Target, a bacterial DUF3368 domain-containing protein: MPDAWIINASPLILFARINRLDLFGQLAPNIHIPATVLEEVSSGAAKDSSAHRAIAWAKAYQCPNIPVPPSVERWDLGPGETQVIARCLAGNFWAVLDDRMARRCISAHNLNMIGSLGVILRAKDRGLIDTAKPWVYKLREAGMYVSEELIQQALAALGEGP

Starting nanobody, numbered sequentially along its chain: QVQLQESGGGLVQAGGSLRLSCAASGSTLSTYLVDWDRQAPGKQRELVATILIRGATYYADSVKGRFTISRDNAKNTVYLQMNSLKPEDTAVYYCNALRRVGRGKYDEYWGQGTQVTVSS

Predicted structure:
């Protein structure tokens, strides 16, 4: 069991768009959101009303940025992703993020993570939602980049096949 | 288009060594992050080793001290030196090349895989 989830901008925005930010609090033991991540969400707020909802929700979980180890800096990731991963190295935390390069960095550091799709699957597994399928497709409509093949594999693993 | 071809797999006794090669055609690997992943029967694919563009390396805990990833840009090839092999290292080994080409956009290529079998 991790001590906390450290949440990046993409999952915050996506779950704000589908009005299910509540799932983070129901699944995670604690939540931390680096200041840089909030800055990134804020920079998009003028063009996305969901960003305002994400910011309002996330303020209670904001944490200060920390020094970034060279082993993470070398990956040249986005600033928010870098802060998420740096915190995960400093404790027993899970990264909540979607970016493909960030996922490889997490794996290369032997850290744990969960992506936006995974949050929905875990919510179903924990009985917080009745079915995963409609929420997975809402996430894709909200901008989650995911193939139909991956969706079908994930749903089949939960017994939500055709 | 980049094509990746793994080679160097085979059957080896426990304690032995193998060297895998990932040779690229169609583009240079020098601009890509390159991984070796492996997949044993009935298990999920897992990261084994990573080499960044500038040469920094990372390893899964299960292989640290036994495996070494290296890059030879002149030969457009990435290697995985596997020493002190164990039966649990038995898997198909895949090469992956990943490069960021835009905001949230990536070029990613996988090889076909090479079988490594470690007998006790």
């Amino acid at each position: 069991m991790p001590d906390a989830w450290i949440i990046n901008a993409s999952p915050l925005i996506l779950f704000a768009r589908i009005n299910r930010l509540d799932l983070f609090g129901q699944l995670a033991p604690n939540i931390h959101i680096p200041a840089t991540v909030l800055e990134e969400v804020s920079s998009g707020a003028a063009k996305d009303s969901s960003a305002h909802r994400a910011i309002a929700w996330a303020k209670a979980y904001q944490c200060p940025n920390i020094p970034v180890p060279p082993s993470v800096e070398r990956w040249d990731l986005g600033p928010g992703e870098t802060q998420v991963i740096a915190r995960c190295l400093a404790g027993n935390f899970w990264a909540v993020l979607d970016d493909r390069m960030a996922r490889r960095c997490i794996s290369a550091h032997n850290l744990n993570m969960i992506g936006s799709l995974g949050v929905i699957l875990r919510a179903k597994d924990r009985g917080l939602i009745d079915t995963a399928k409609p929420w997975v497709y809402k996430l894709r409509e909200a901008g989650m980049y995911v193939s139909e093949e991956l969706i079908q594999q994930a749903l089949a693993a939960l017994g939500e096949g055709p | 288009q980049v094509q990746l071809q793994e080679s160097g797999g085979g059957l080896v006794q426990a304690g032995g060594s193998l060297r895998l090669s990932c040779a690229a055609s169609g583009s240079t690997l020098s601009t890509y992050l390159v991984d070796w992943d492996r997949q044993a029967p009935g298990k999920q694919r897992e990261l084994v080793a990573t080499i960044l563009i500038r040469g920094a390396t990372y390893y899964a805990d299960s292989v640290k001290g036994r495996f070494t990833i290296s890059r030879d840009n002149a030969k457009n090839t990435v290697y995985l030196q596997m020493n002190s092999l164990k039966p649990e290292d038995t898997a198909v080994y895949y090469c992956n090349a990943l490069r960021r080409v835009g905001r949230g956009k990536y070029d990613e290529y996988w090889g076909q895989g090479t079988q490594v079998t470690v007998s006790s």

All structures and binding outcomes here come from computation rather than measurement.

## Mutant 1: T50M

Problem: What happens if methionine replaces the binder's T50 in CDR2?

Solution: T50M is predicted to impair binding severely. T50 rests against target W75, whereas the mutant cannot be placed reliably on the target. The longer side chain may not fit the space available.

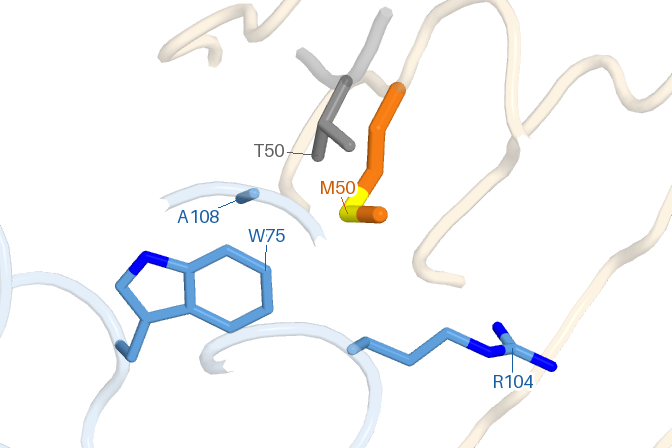
T50M beside target W75, R104 and A108, with the old side chain gray, the new one orange and target residues blue. Dashes in these pictures mark polar contacts in a single prediction; only those that persist from model to model count as bonds in the text.

## Mutant 2: Y59N

Problem: How does Y59N, also in CDR2, fare?

Solution: It is predicted to impair binding. The backbone hydrogen bond from Y59 to target N110 disappears, although binder L33 gains contact with target M101. Asparagine has the same backbone atoms, so the tyrosine ring may help to position them.

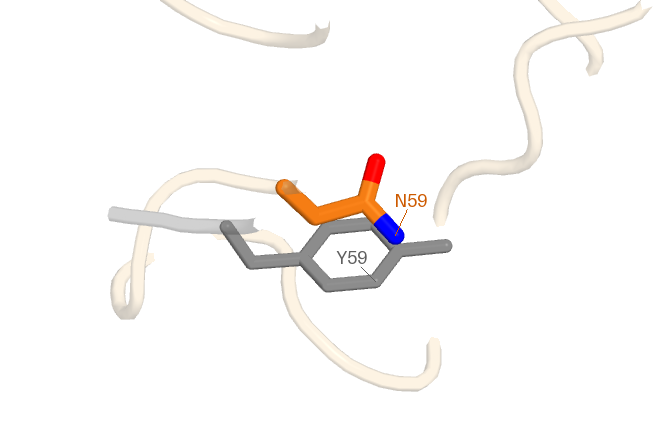
Y59N, with no target residue close enough to show.

## Mutant 3: R54M and Y58Q

Problem: What follows from pairing R54M with Y58Q in CDR2?

Solution: The pair is predicted to impair binding. Position 54 makes no lasting contact either way. Y58 lies against target W75, A108 and H109 and hydrogen-bonds to W75 and the S71 backbone. Glutamine bonds to W75 and H109 but packs only against A108. Losing the broad ring is a plausible cause, though not isolated.

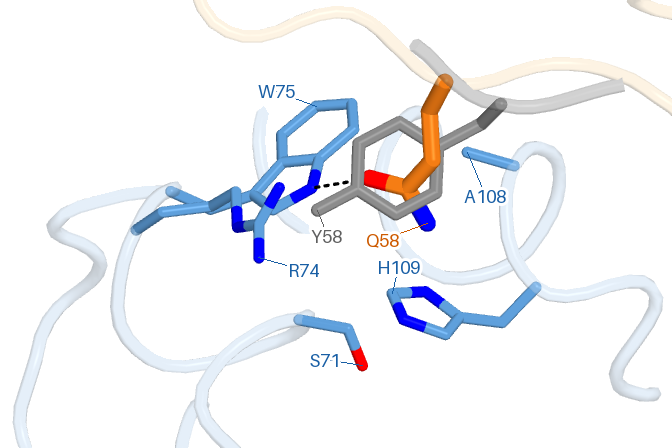
Y58Q with target S71, R74, W75, A108 and H109.

## Mutant 4: L98Y

Problem: What does an aromatic substitution, L98Y, do in CDR3?

Solution: L98Y is predicted to impair binding greatly. Leucine sits against target R100 and M101, and with tyrosine no dependable complex emerges. The rigid ring is perhaps too bulky here.

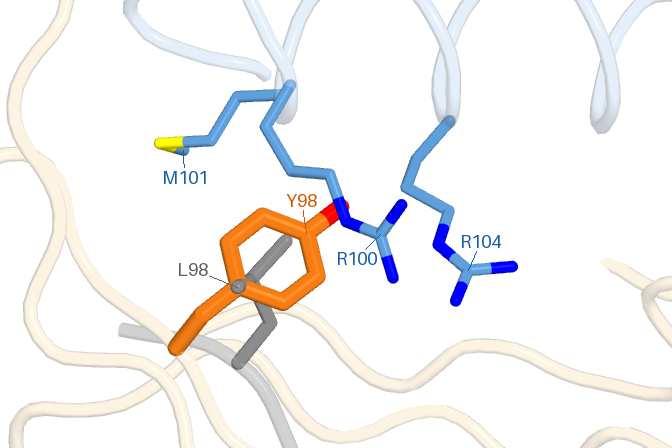
L98Y with target R100, M101 and R104.

## Mutant 5: L98I

Problem: And L98I, which keeps leucine's size?

Solution: This too is predicted to impair binding greatly. Leucine's packing against target R100 and M101 gives way to an uncertain binding arrangement. Isoleucine branches closer to the backbone, which suggests that shape matters as well as volume.

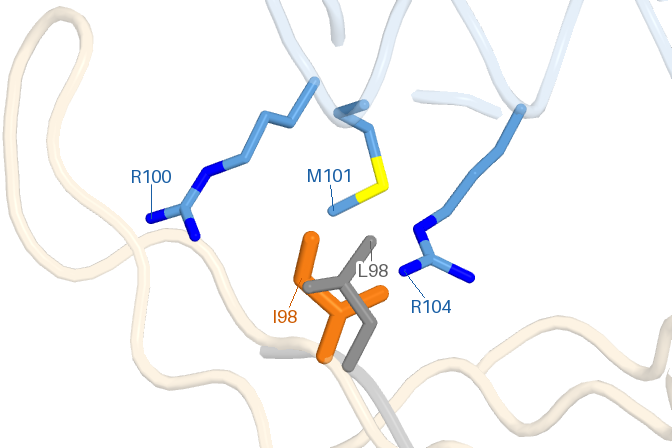
L98I with target R100, M101 and R104.

## Mutant 6: I53R and G102R

Problem: What comes of adding arginines, I53R in CDR2 and G102R in CDR3?

Solution: Together they are predicted to improve binding, and this mutant replaces the starting design as the reference. Neither original residue holds the target; R53 only grazes target D76, and R102 stays free. Target R104 trades its salt bridge with binder D37 for one with binder E108 and a hydrogen bond to binder N96. That rearrangement may help, but neither substitution can be credited alone.

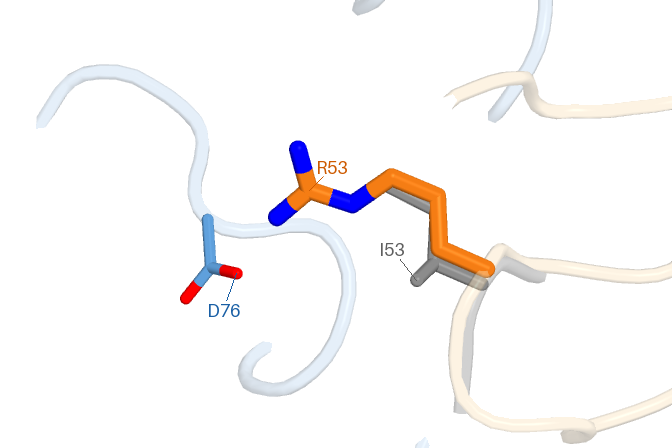
I53R with target D76.

## Mutant 7: T31D and K105F

Problem: How do T31D in CDR1 and K105F in CDR3 affect the reference?

Solution: They are predicted to improve binding, and both are carried forward. Neither position touches the target consistently, before or after, and binder D61 loses its packing against target N110. The contacts do not explain the gain.

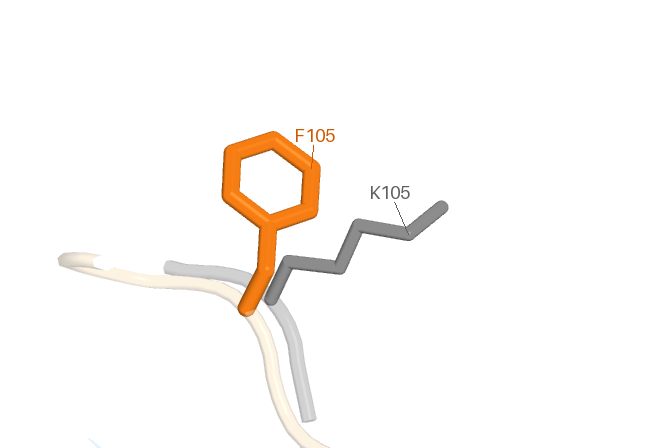
K105F, with no target residue near enough to draw.

## Mutant 8: D35G

Problem: What if D35G removes an acidic side chain from CDR1?

Solution: The substitution is predicted to improve binding and joins the reference. Target R104 loses its salt bridges to binder D35 and E108 and its contact with L98, but pairs again with framework D37 and settles against L47. Binder D61 also gains a backbone hydrogen bond to target N110. Glycine may leave R104 room for a more favorable position.

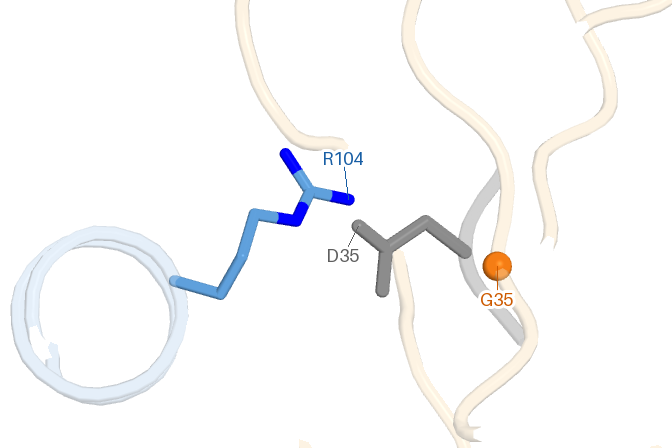
D35G with target R104.

## Mutant 9: Y58V and Y106Q

Problem: What is the effect of replacing two tyrosines, with Y58V in CDR2 and Y106Q in CDR3?

Solution: Binding is predicted to be strongly impaired. Y58 reaches target S71, R74, W75, A108 and H109, while valine reaches only W75. Q106 retains the hydrogen bond to target D99 and adds one to the M101 backbone, but no longer packs against either. Binder Y59 and D61 lose their backbone bonds to target N110. New salt bridges from binder R54 to target E73 and D76 apparently cannot compensate.

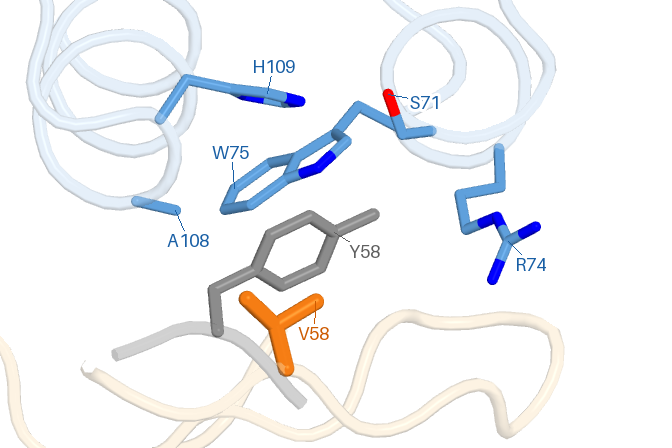
Y58V with target S71, R74, W75, A108 and H109.

## Mutant 10: Y106Q and E108W

Problem: What if Y106Q comes instead with E108W, also in CDR3?

Solution: This combination is predicted to impair binding. Glutamine again gives up tyrosine's packing against target D99 and M101. Tryptophan lies against target R100 and R104 but cannot form glutamate's salt bridge to R100. Either loss could contribute.

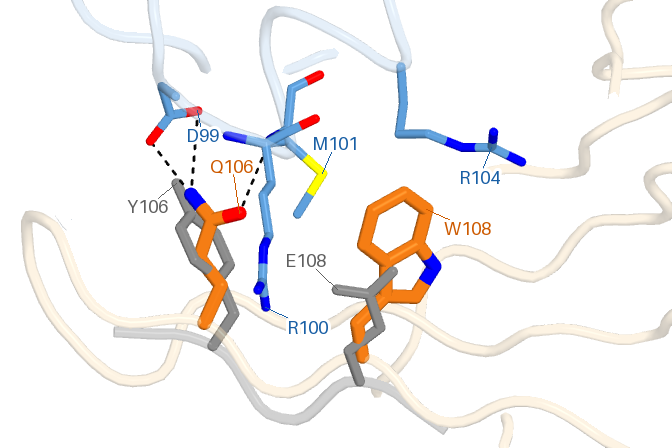
Y106Q and E108W with target D99, R100, M101 and R104.

## Mutant 11: L33V and L52A

Problem: How does the design respond to shorter side chains, L33V in CDR1 and L52A in CDR2?

Solution: They are predicted to impair binding sharply. In the reference, L33 touches target W75, M101 and R104, and L52 touches target R74 and W75. The mutant has no trustworthy placement, possibly because trimming both leucines loosens the hydrophobic enclosure of W75.

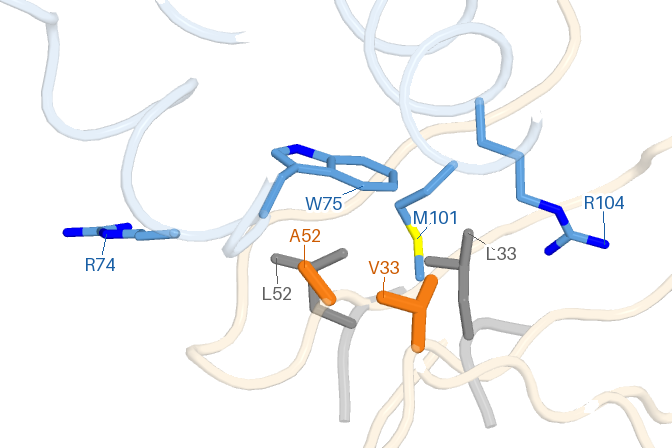
L33V and L52A with target R74, W75, M101 and R104.

## Mutant 12: L52P and L98F

Problem: What about L52P in CDR2 with L98F in CDR3?

Solution: A large impairment of binding is predicted. L52 normally meets target R74 and W75, and L98 meets target R100 and M101, but the mutant's contacts cannot be assigned reliably. Proline may distort the loop, or phenylalanine may crowd its site.

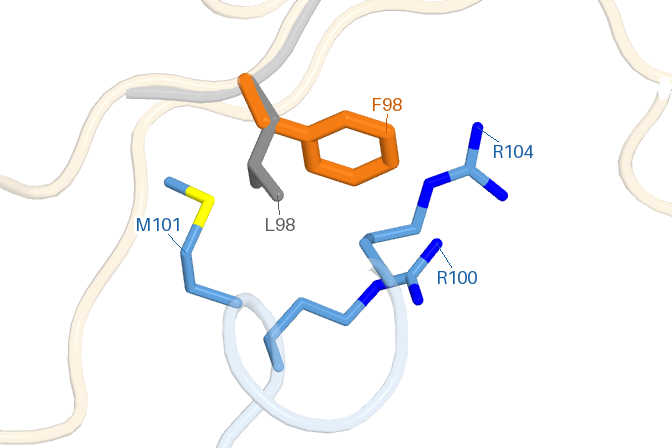
L98F with target R100, M101 and R104.

## Mutant 13: Y58F and L98S

Problem: What happens when Y58F removes a hydroxyl from CDR2 and L98S adds one to CDR3?

Solution: The two are predicted to impair binding severely. Phenylalanine preserves the ring's packing but loses the hydrogen bonds to target S71, R74 and W75. Serine merely brushes target M101, where leucine covers both it and R100. Both losses may matter, despite a new salt bridge between binder R103 and target E40.

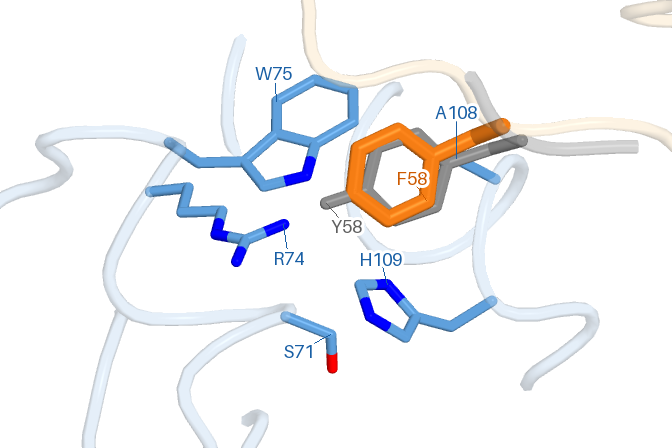
Y58F with target S71, R74, W75, A108 and H109.

## Mutant 14: Y59T and N96P

Problem: Where do Y59T in CDR2 and N96P in CDR3 lead?

Solution: They are predicted to impair binding. The Y59 backbone bond to target N110 and the N96 hydrogen bond to target R104 both fade to glancing contacts, and binder L47 leaves target A108. These losses seem to outweigh new contacts from binder L98 to target R104 and binder R103 to target E40.

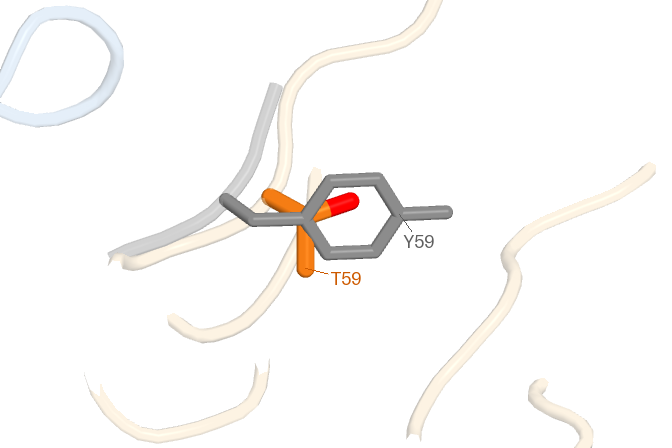
Y59T, with no target residue within drawing range.

## Mutant 15: L98M and R100V

Problem: What do L98M and R100V do together in the binder's CDR3?

Solution: Predicted binding is essentially unchanged, so the reference stays. Methionine keeps leucine's contacts with target R100 and M101 and adds R104, perhaps because its flexible chain adapts to the site. Binder R100 loses its salt bridge to target D99, with valine only skimming M101. The substitutions may each be neutral, or their effects may cancel.

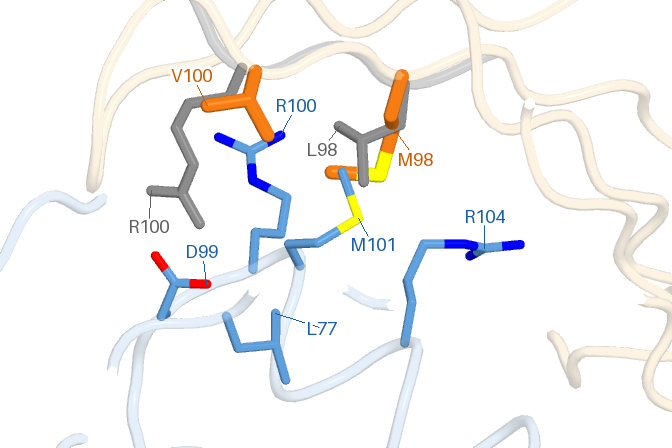
L98M and R100V with target L77, D99, R100, M101 and R104.

## Mutant 16: L52G

Problem: What does L52G do alone in CDR2?

Solution: It is predicted to impair binding greatly. Glycine has no side chain to replace leucine against target R74 and W75, and no convincing complex is found. Lost packing and a looser loop are both plausible reasons.

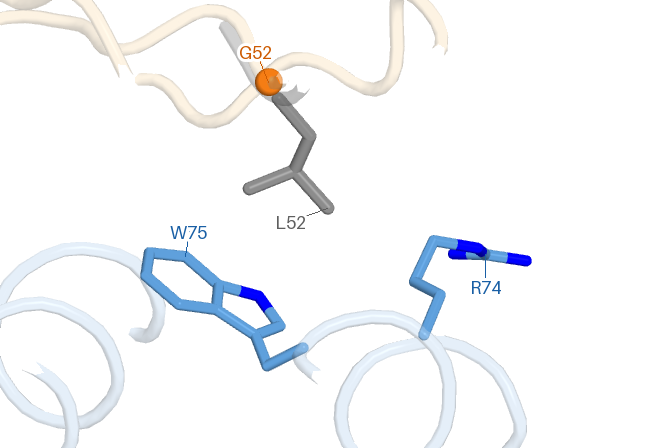
L52G with target R74 and W75.

## What the target wants

The best design is mutant 8, carrying T31D, D35G, I53R, G102R and K105F, which together are predicted to improve binding greatly over the start.

Final sequence: QVQLQESGGGLVQAGGSLRLSCAASGSTLSDYLVGWDRQAPGKQRELVATILRRGATYYADSVKGRFTISRDNAKNTVYLQMNSLKPEDTAVYYCNALRRVRRGFYDEYWGQGTQVTVSS

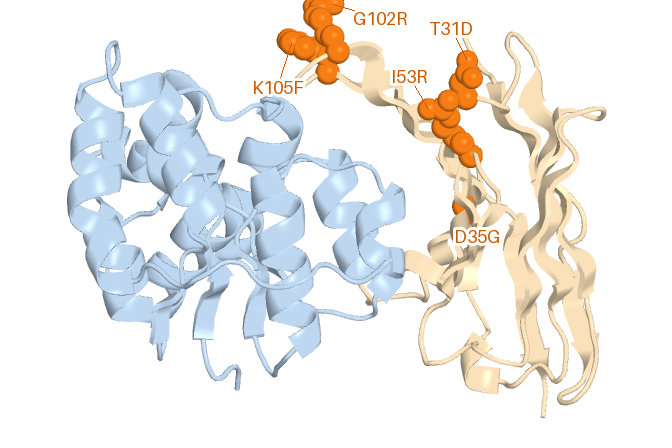
The final complex, with the target pale blue, the binder pale orange and side chains that differ from the start as orange spheres.

The predictions favor close packing around target W75, supplied by the binder's L33, a compact T50, L52 and Y58, whose tyrosine offers both a ring and hydrogen bonds. Against target R100 and M101 they favor leucine at binder position 98, with methionine tolerated in the one pairing tried, and the aromatic Y106 alongside.

Around this core, the favored design pairs binder D37 and N96 with target R104, binder E108 with target R100, and binder R100 with target D99. Binder L47 covers target R104, S107 and A108, while binder Y59 and D61 hydrogen-bond to target N110. A salt bridge is not always worth keeping, since glycine is preferred to aspartate at binder position 35.

On the binder, the predictions argue against methionine at 50, glycine at 52, tyrosine or isoleucine at 98, and replacing the interface tyrosines, although Y58 and Y106 are changed only in pairs. Apart from D35G, the predicted gains come from positions with little or no target contact, leaving the hydrophobic core intact.